# Fitting a helical minibinder to an MmcQ-like protein

The target, an MmcQ-like protein: MTRDEVIAWCLAQPGAVETYPFGEHVLVVKVTGKAFAYIGFAENSIALRCGVTAEEAAAVRARHPDAMRPMGYQSRHGWNTITLDSSIPDAELQELLAASYDHARS

The starting binder, 85 residues long: SNLLEEEIEKIVQAIFIKAYFLKKENISEEEKKSELYKFTIDLIKKNGFQEYKEEIIEKLEEVAKEEGVDKDLVNFLKKAVKDVQ

Predicted complex (target, then binder):
Amino acid sequence: MTRDEVIAWCLAQPGAVETYPFGEHVLVVKVTGKAFAYIGFAENSIALRCGVTAEEAAAVRARHPDAMRPMGYQSRHGWNTITLDSSIPDAELQELLAASYDHARS
Amino acid sequence: SNLLEEEIEKIVQAIFIKAYFLKKENISEEEKKSELYKFTIDLIKKNGFQEYKEEIIEKLEEVAKEEGVDKDLVNFLKKAVKDVQ
């Protein structure tokens, strides 16, 4: 999935809100006032919540160690940064997006 | 109270998220520091948390220890919090 496809997917979700709390170079998509995707335009990457702990996030990124890394300063809350290099199958990336969306809603 | 602690944690989290994304911007280190300083001060003022500097500093240190944040960044942020009027 490209960055534009990720944005379109995120904004199609029920209750999704487009926000820019950190300036115009970072899109933060929120639901119920909670972030579920960080989309930085300075590099071709996104950040998603892949669990509630650092251990859960590590388990997810172990499947794609070249494309995924802990999100800096947020890793203890289960956030990973994902490089959009097409190495992750689209269906799997959509599952990660859906899981992050579900975390924000709970 | 749990509500106060939650709000302080949200403020500190936002500061570190801003710092994270500033590292990715193609601007000078001086500009990154200036933007982070202004963001930190403005965030605390806008939320009305000028009276909670000690609590914000304590939470900054707690998170920095847990996330392995560079000491120079932590010291810079503590100075910014102390400078809030």

The binder's first helix lies across a largely nonpolar patch of the target, setting Ile17, Tyr20 and Phe21 among the target's Phe22, Val26, Tyr38 and Met71. Next to this patch is a more polar stretch of the target, from Tyr73 to Arg76, which meets both the first and third helices of the binder.

All structures and binding effects described here come from computation, and none has been measured. Each candidate mutates the reference, meaning the best binder so far, and its mutations carry forward only if it ranks better.

## The loop after the third helix

Asp70→Pro ranks about level with the reference, so the aspartate stays. Asp70 has no lasting contact with the target, and proline only grazes the target's Tyr73. This loop position seems too peripheral for the change in charge and flexibility to matter much.

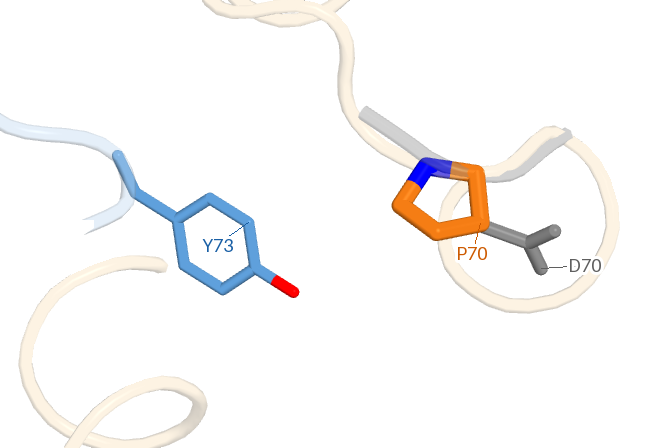
Asp70→Pro beside target Tyr73, with the old side chain in gray, the new one in orange and target residues in blue. Each close-up shows one of several predicted models, with close polar atoms joined by dashes; a bond that most other predictions lack is treated as absent in the text.

## The first helix and the nonpolar patch

Phe21→Gln ranks far worse. The binder's phenylalanine rests against target Val26, Tyr38, Gly40 and Met71, whereas the candidate has no reliably predicted binding position. A polar amide is probably a poor substitute for a ring in such greasy surroundings.

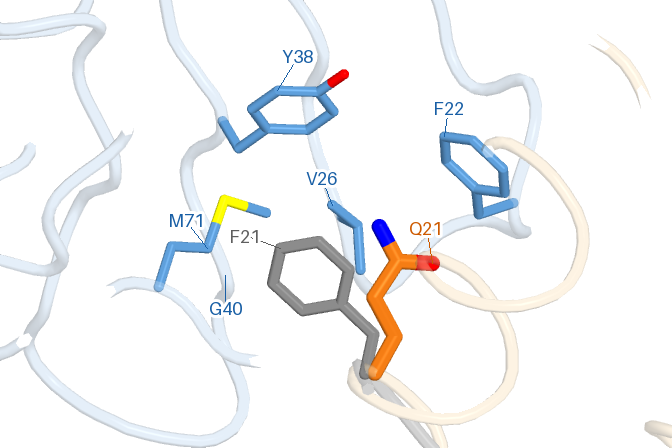
Phe21→Gln overlaid on the reference pose, with target Phe22, Val26, Tyr38 and Met71.

Ile17→Pro also ranks far worse. The binder's Ile17 nestles against target Phe22, Tyr38 and Gln74, and with proline the model cannot place the binder with confidence. Proline lacks the backbone hydrogen a helix needs, so it may distort the first helix as well as remove packing.

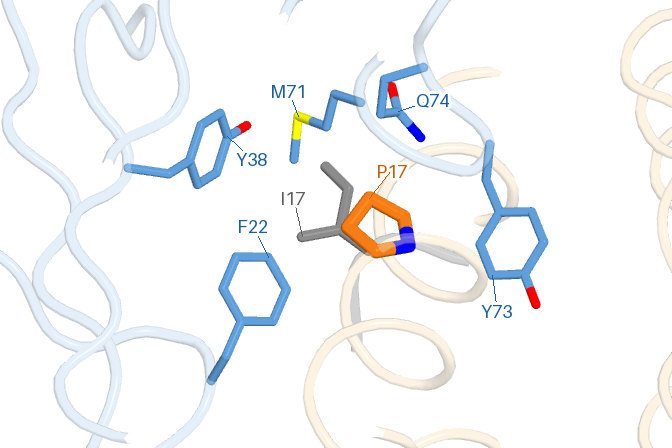
Ile17→Pro overlaid on the reference pose, near target Phe22, Tyr38 and Gln74.

With Tyr20→Ile, the candidate ranks much worse. The tyrosine lies along target Met71, Gly72 and Tyr73 and hydrogen-bonds to target Thr81. No dependable complex emerges with isoleucine, which suggests that a short, branched side chain cannot cover the same surface.

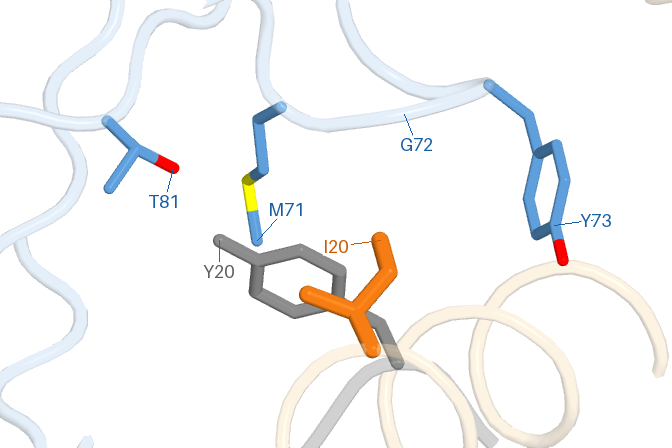
Tyr20→Ile beside target Met71, Gly72, Tyr73 and Thr81.

Tyr20→Gln ranks worse, and its placement is uncertain too. Glutamine could in principle hydrogen-bond to the target's Thr81, but it lacks the broad, flat face that tyrosine offers to target Met71 and Gly72.

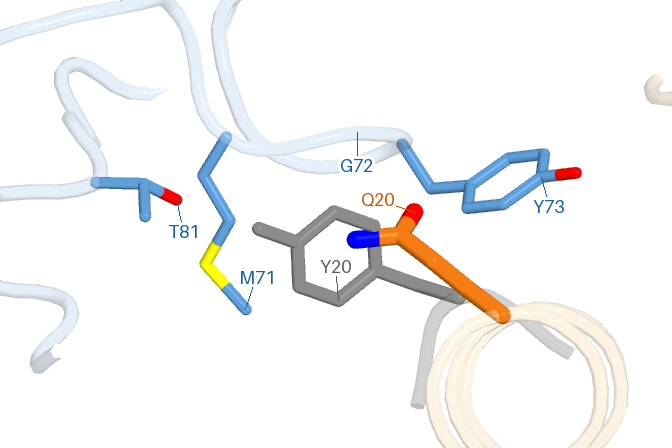
Tyr20→Gln with target Met71, Gly72, Tyr73 and Thr81 around it.

## The third helix and the target's Arg76

Glu67→Trp ranks worse. The binder's glutamate forms a salt bridge with target Arg76, hydrogen-bonds to that residue's backbone and to target Ser75, and leans on target Tyr73. The candidate yields no trustworthy pose, plausibly because tryptophan has neither the charge nor the acceptor oxygens that these polar contacts need.

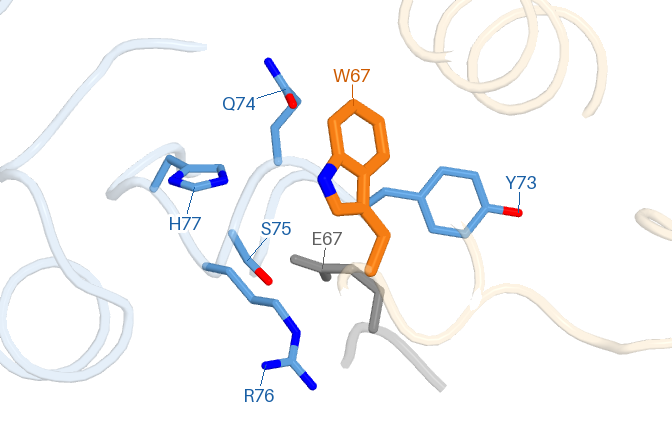
Glu67→Trp next to the target stretch from Tyr73 to His77.

## The central face of the first helix

Tyr20→Phe ranks better and becomes the reference. The ring stays against target Met71 and Gly72, loses its contact with target Tyr73, and now touches target Thr81 without a hydrogen bond. Taken with the isoleucine and glutamine results, this suggests that the ring matters and the hydroxyl is dispensable.

Other contacts shift as well. Binder Glu25 reaches target His25 and binder Val63 reaches target Tyr73, while binder Lys24 is no longer near the like-charged target Arg69. Binder Glu9 loses its salt bridge to target Arg76, and binder Lys23 its hydrogen bond to target Tyr73.

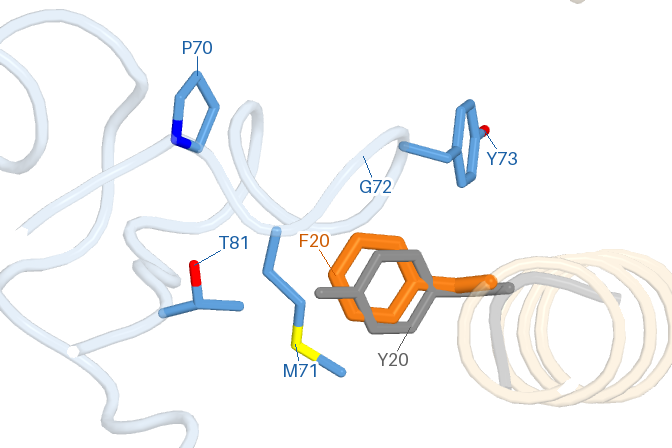
Tyr20→Phe alongside target Met71, Gly72, Tyr73 and Thr81.

Phe21→Leu ranks far worse than this new reference. The ring's contacts with target Val26, Tyr38 and Met71 give way to an uncertain pose. Leucine is nonpolar too, so hydrophobicity alone appears insufficient here.

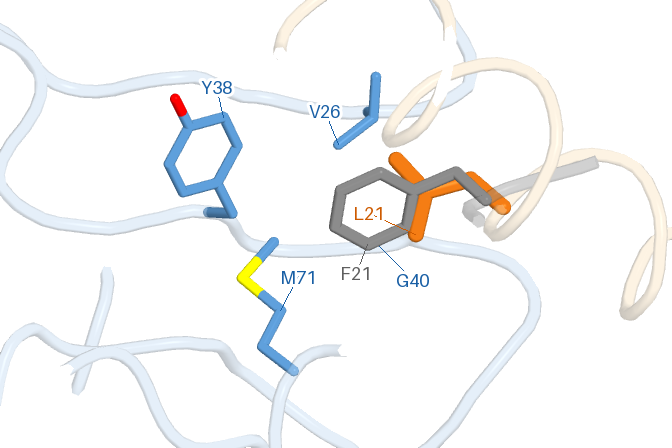
Phe21→Leu among target Val26, Tyr38, Gly40 and Met71.

Together, Ile17→Ser and Phe20→Ser rank far worse. In the reference, Ile17 touches target Phe22, Tyr38, Met71 and Gln74, while Phe20 covers target Met71, Gly72 and Thr81. Small, polar serines would remove much of that packing, and no convincing complex is predicted. Their separate effects cannot be told apart.

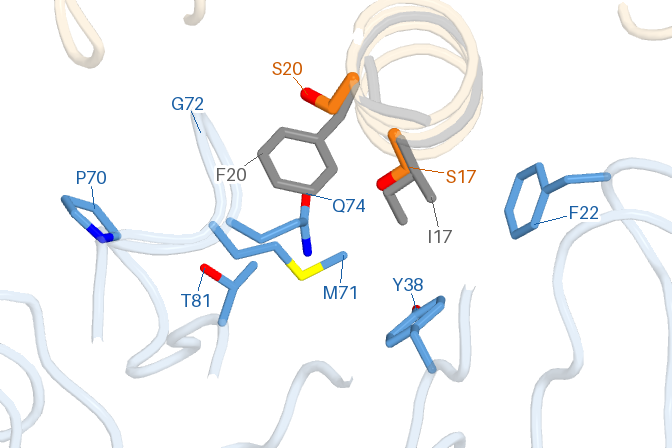
Ile17→Ser and Phe20→Ser overlaid on the reference pose, with target Phe22, Tyr38, Met71 and Thr81.

Ile17→Leu ranks worse. Leucine still meets target Phe22, Tyr38 and Gln74 but misses Met71, and binder Phe20 comes away from target Thr81. Gains elsewhere, including a salt bridge from binder Glu67 to target Arg76, do not compensate. Since leucine and isoleucine are the same size, the position of the branch probably matters.

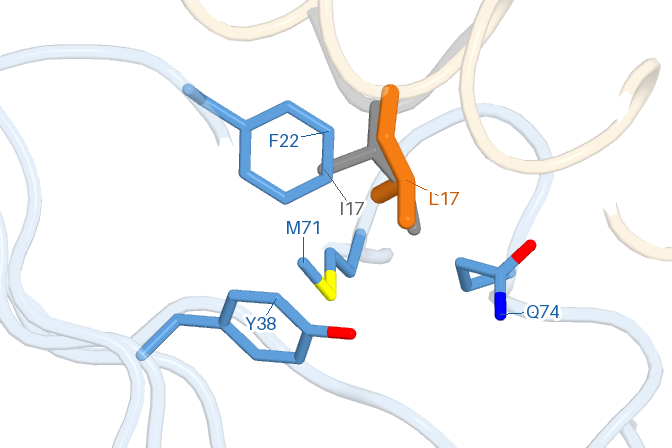
Ile17→Leu facing target Phe22, Tyr38, Met71 and Gln74.

The candidate with Ile17→Met and Val63→Ile ranks much worse. It changes both the residue between target Phe22, Tyr38, Met71 and Gln74 and a third-helix contact with target Tyr73, and its docking is unresolved. Flexible methionine may fit less snugly than isoleucine, but the extra bulk at binder position 63 could also contribute.

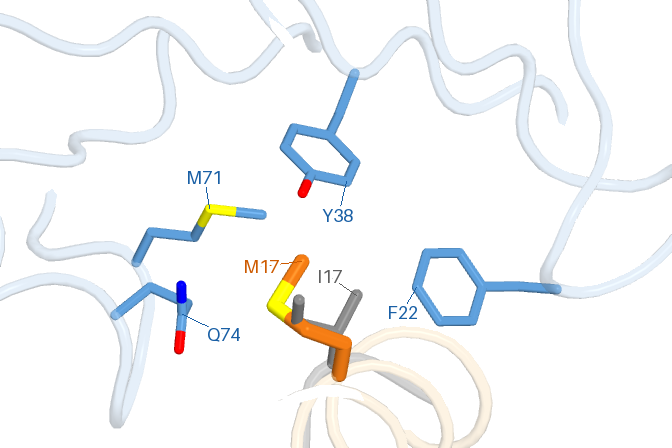
Ile17→Met with target Phe22, Tyr38, Met71 and Gln74.

Phe21→Ile ranks far worse, with no reliable pose to inspect. Glutamine, leucine and isoleucine all fall well short here, so the target surface formed by Val26, Tyr38 and Met71 seems to favor the reach and flatness of an aromatic ring.

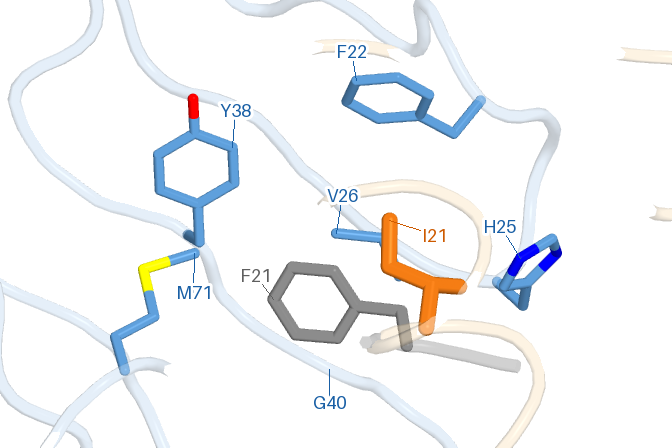
Phe21→Ile near target Phe22, Val26, Tyr38 and Met71.

Pairing Gln13→Ser with Ile17→His ranks far worse. The reference's Gln13 lies against target Tyr73 and Gln74 and hydrogen-bonds to target His77. Serine may be too short to do the same, while histidine brings polar atoms toward target Phe22, Tyr38 and Met71. The predicted arrangement is unreliable, and either mutation could be responsible.

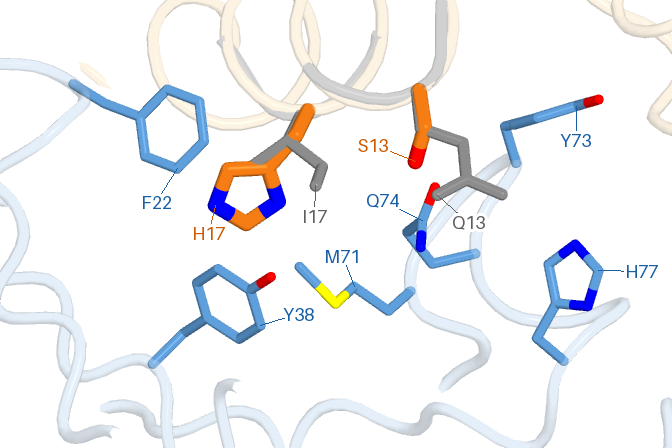
Gln13→Ser and Ile17→His overlaid on the reference pose, with target Phe22, Tyr38, Gln74 and His77.

## The flanks of the interface

Gln13→Asn with Ala14→Trp ranks worse. The shorter asparagine loses the hydrogen bond to target His77 and only brushes target Tyr73, Gln74 and Arg76. Tryptophan settles against target Phe22, which alanine scarcely reaches. The loss may outweigh that added packing, although the tryptophan could carry a cost of its own.

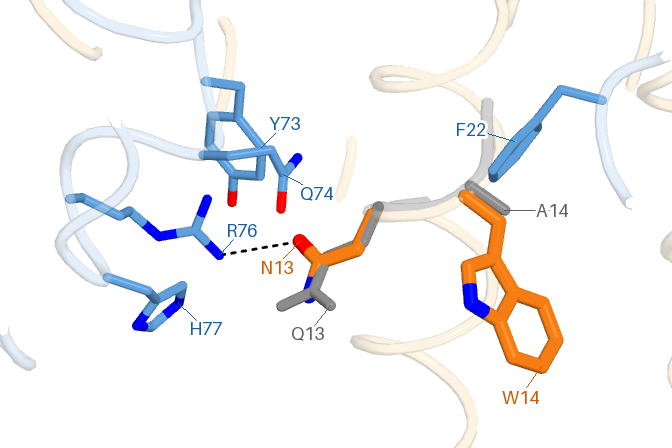
Gln13→Asn and Ala14→Trp with target Phe22, Tyr73, Gln74, Arg76 and His77.

Lys24→Phe ranks far better and is carried forward. At the end of the first helix, lysine touches target Glu43 and forms a salt bridge with it, while phenylalanine keeps the contact without the charge. Farther along the helix, binder Gln13 gains a hydrogen bond to target Gln74 and packing against target His77, and binder Glu9 meets target Tyr73. The ring may bury more surface than a flexible lysine, but the local contacts do not fully explain so large a gain.

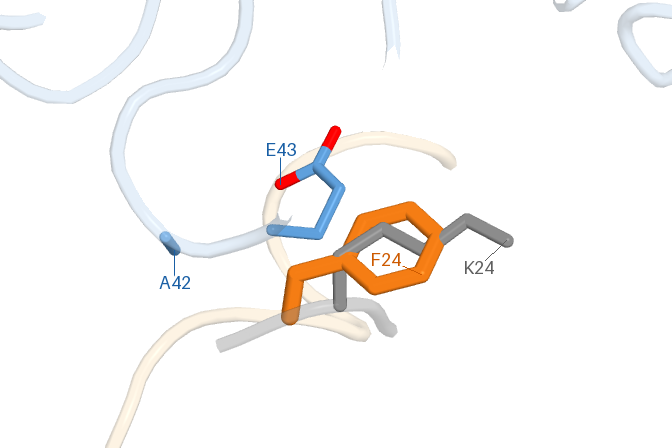
Lys24→Phe beside target Ala42 and Glu43.

Glu9→Asp combined with Glu66→Asp ranks worse. Both mutations keep the charge and shorten the side chain. Binder Asp66 retains the salt bridge to target Arg76, but Asp9 loses the glutamate's hydrogen bonds to target Tyr73 and His77 and finds no steady partner. Binder Val12 and Gln13 also lose contacts in that area. Reduced reach at position 9 is a plausible cause, though it is not tested alone.

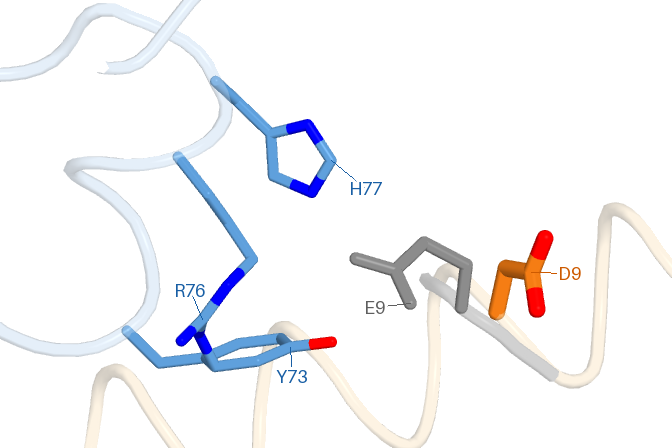
Glu9→Asp near target Tyr73, Arg76 and His77.

Phe24→Val ranks far worse. Valine still touches target Glu43, and binder Gln13 stops packing against target His77, a modest change for such a large drop. The result suggests that phenylalanine's advantage depends on its size or shape, beyond simply being nonpolar.

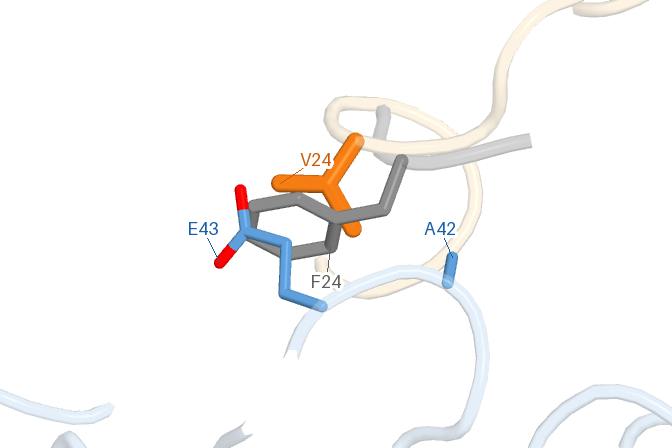
Phe24→Val next to target Ala42 and Glu43.

With Gln13→Asp and Glu25→Leu, the candidate ranks better, and both mutations enter the reference. Asp13 gives up some of glutamine's contacts, but it stays against target Gln74, keeps the hydrogen bond to target His77 and adds a salt bridge to target Arg76. In the loop after the first helix, Leu25 rests on target His25 as the glutamate does.

Binder Glu9 also switches from target Tyr73 and His77 to a salt bridge with Arg76, while binder Phe20 and Lys23 engage target Tyr73. Better charge pairing and a less polar loop contact could each help, so neither mutation can take sole credit.

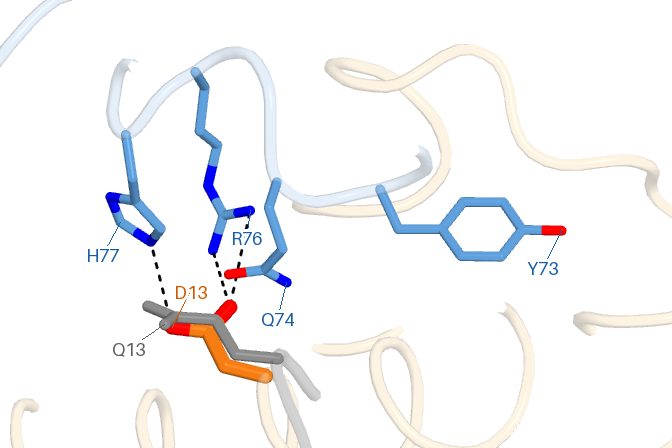
Gln13→Asp among target Tyr73, Gln74, Arg76 and His77.

Glu67→Ile ranks worse. Isoleucine remains against target Tyr73 and Arg76, but it cannot reproduce the salt bridge to Arg76 or the hydrogen bonds to target Ser75 and the nearby backbone. Binder Asp13, Phe20 and Lys23 lose contacts too. As with tryptophan, nonpolar bulk seems a poor exchange for the carboxylate.

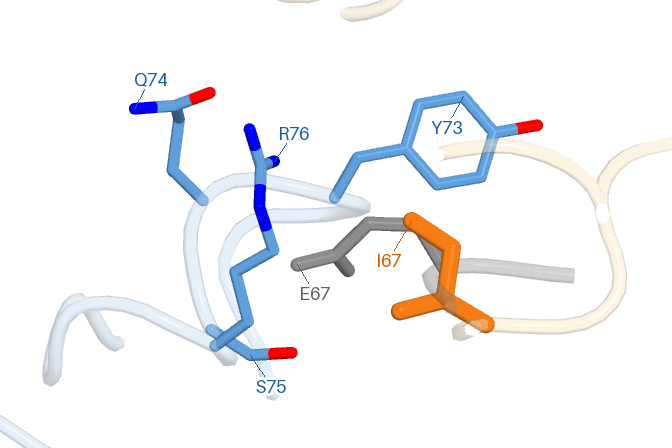
Glu67→Ile beside target Tyr73, Gln74, Ser75 and Arg76.

## The whole interface

The best design carries Gln13→Asp, Tyr20→Phe, Lys24→Phe and Glu25→Leu. It ranks far better than the starting binder, and its interface is predicted with confidence.

Its sequence: SNLLEEEIEKIVDAIFIKAFFLKFLNISEEEKKSELYKFTIDLIKKNGFQEYKEEIIEKLEEVAKEEGVDKDLVNFLKKAVKDVQ

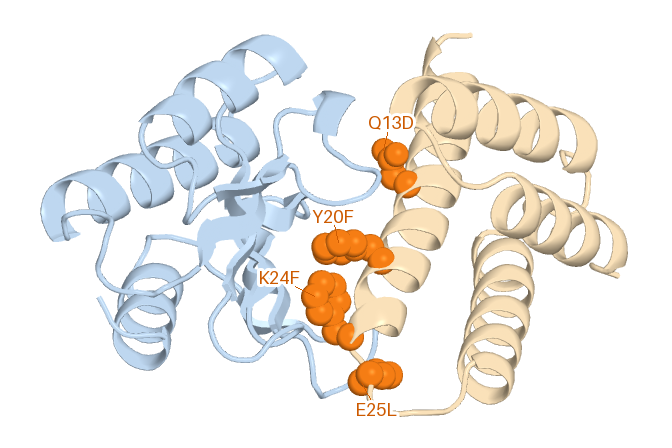
The final complex, with the target in pale blue, the binder in pale orange and the side chains that differ from the start as orange spheres.

The predictions favor a closely fitted nonpolar face on the binder's first helix. Isoleucine is preferred at position 17, against target Phe22, Tyr38 and Met71, and even leucine ranks worse. Phenylalanine is the best residue tried at binder positions 20, 21 and 24. In the final model, Phe20 covers target Met71, Gly72 and Thr81, Phe21 meets target Val26 and Tyr38, and Phe24 lies on target Phe41 and Ala42.

Around the target's Ser75, Arg76 and His77, predicted binding benefits from acidic side chains that can reach their partners. Binder Glu67 has the clearest support. Asp13 is favored in combination with Leu25, and glutamates at binder positions 9 and 66 do better than a pair of aspartates.

The predictions argue against swapping the binder's interface rings for aliphatic or polar side chains, putting proline at position 17, or replacing Glu67 with a nonpolar residue. They favor aromatic coverage of the target's nonpolar patch, with carboxylates gathered around its Arg76.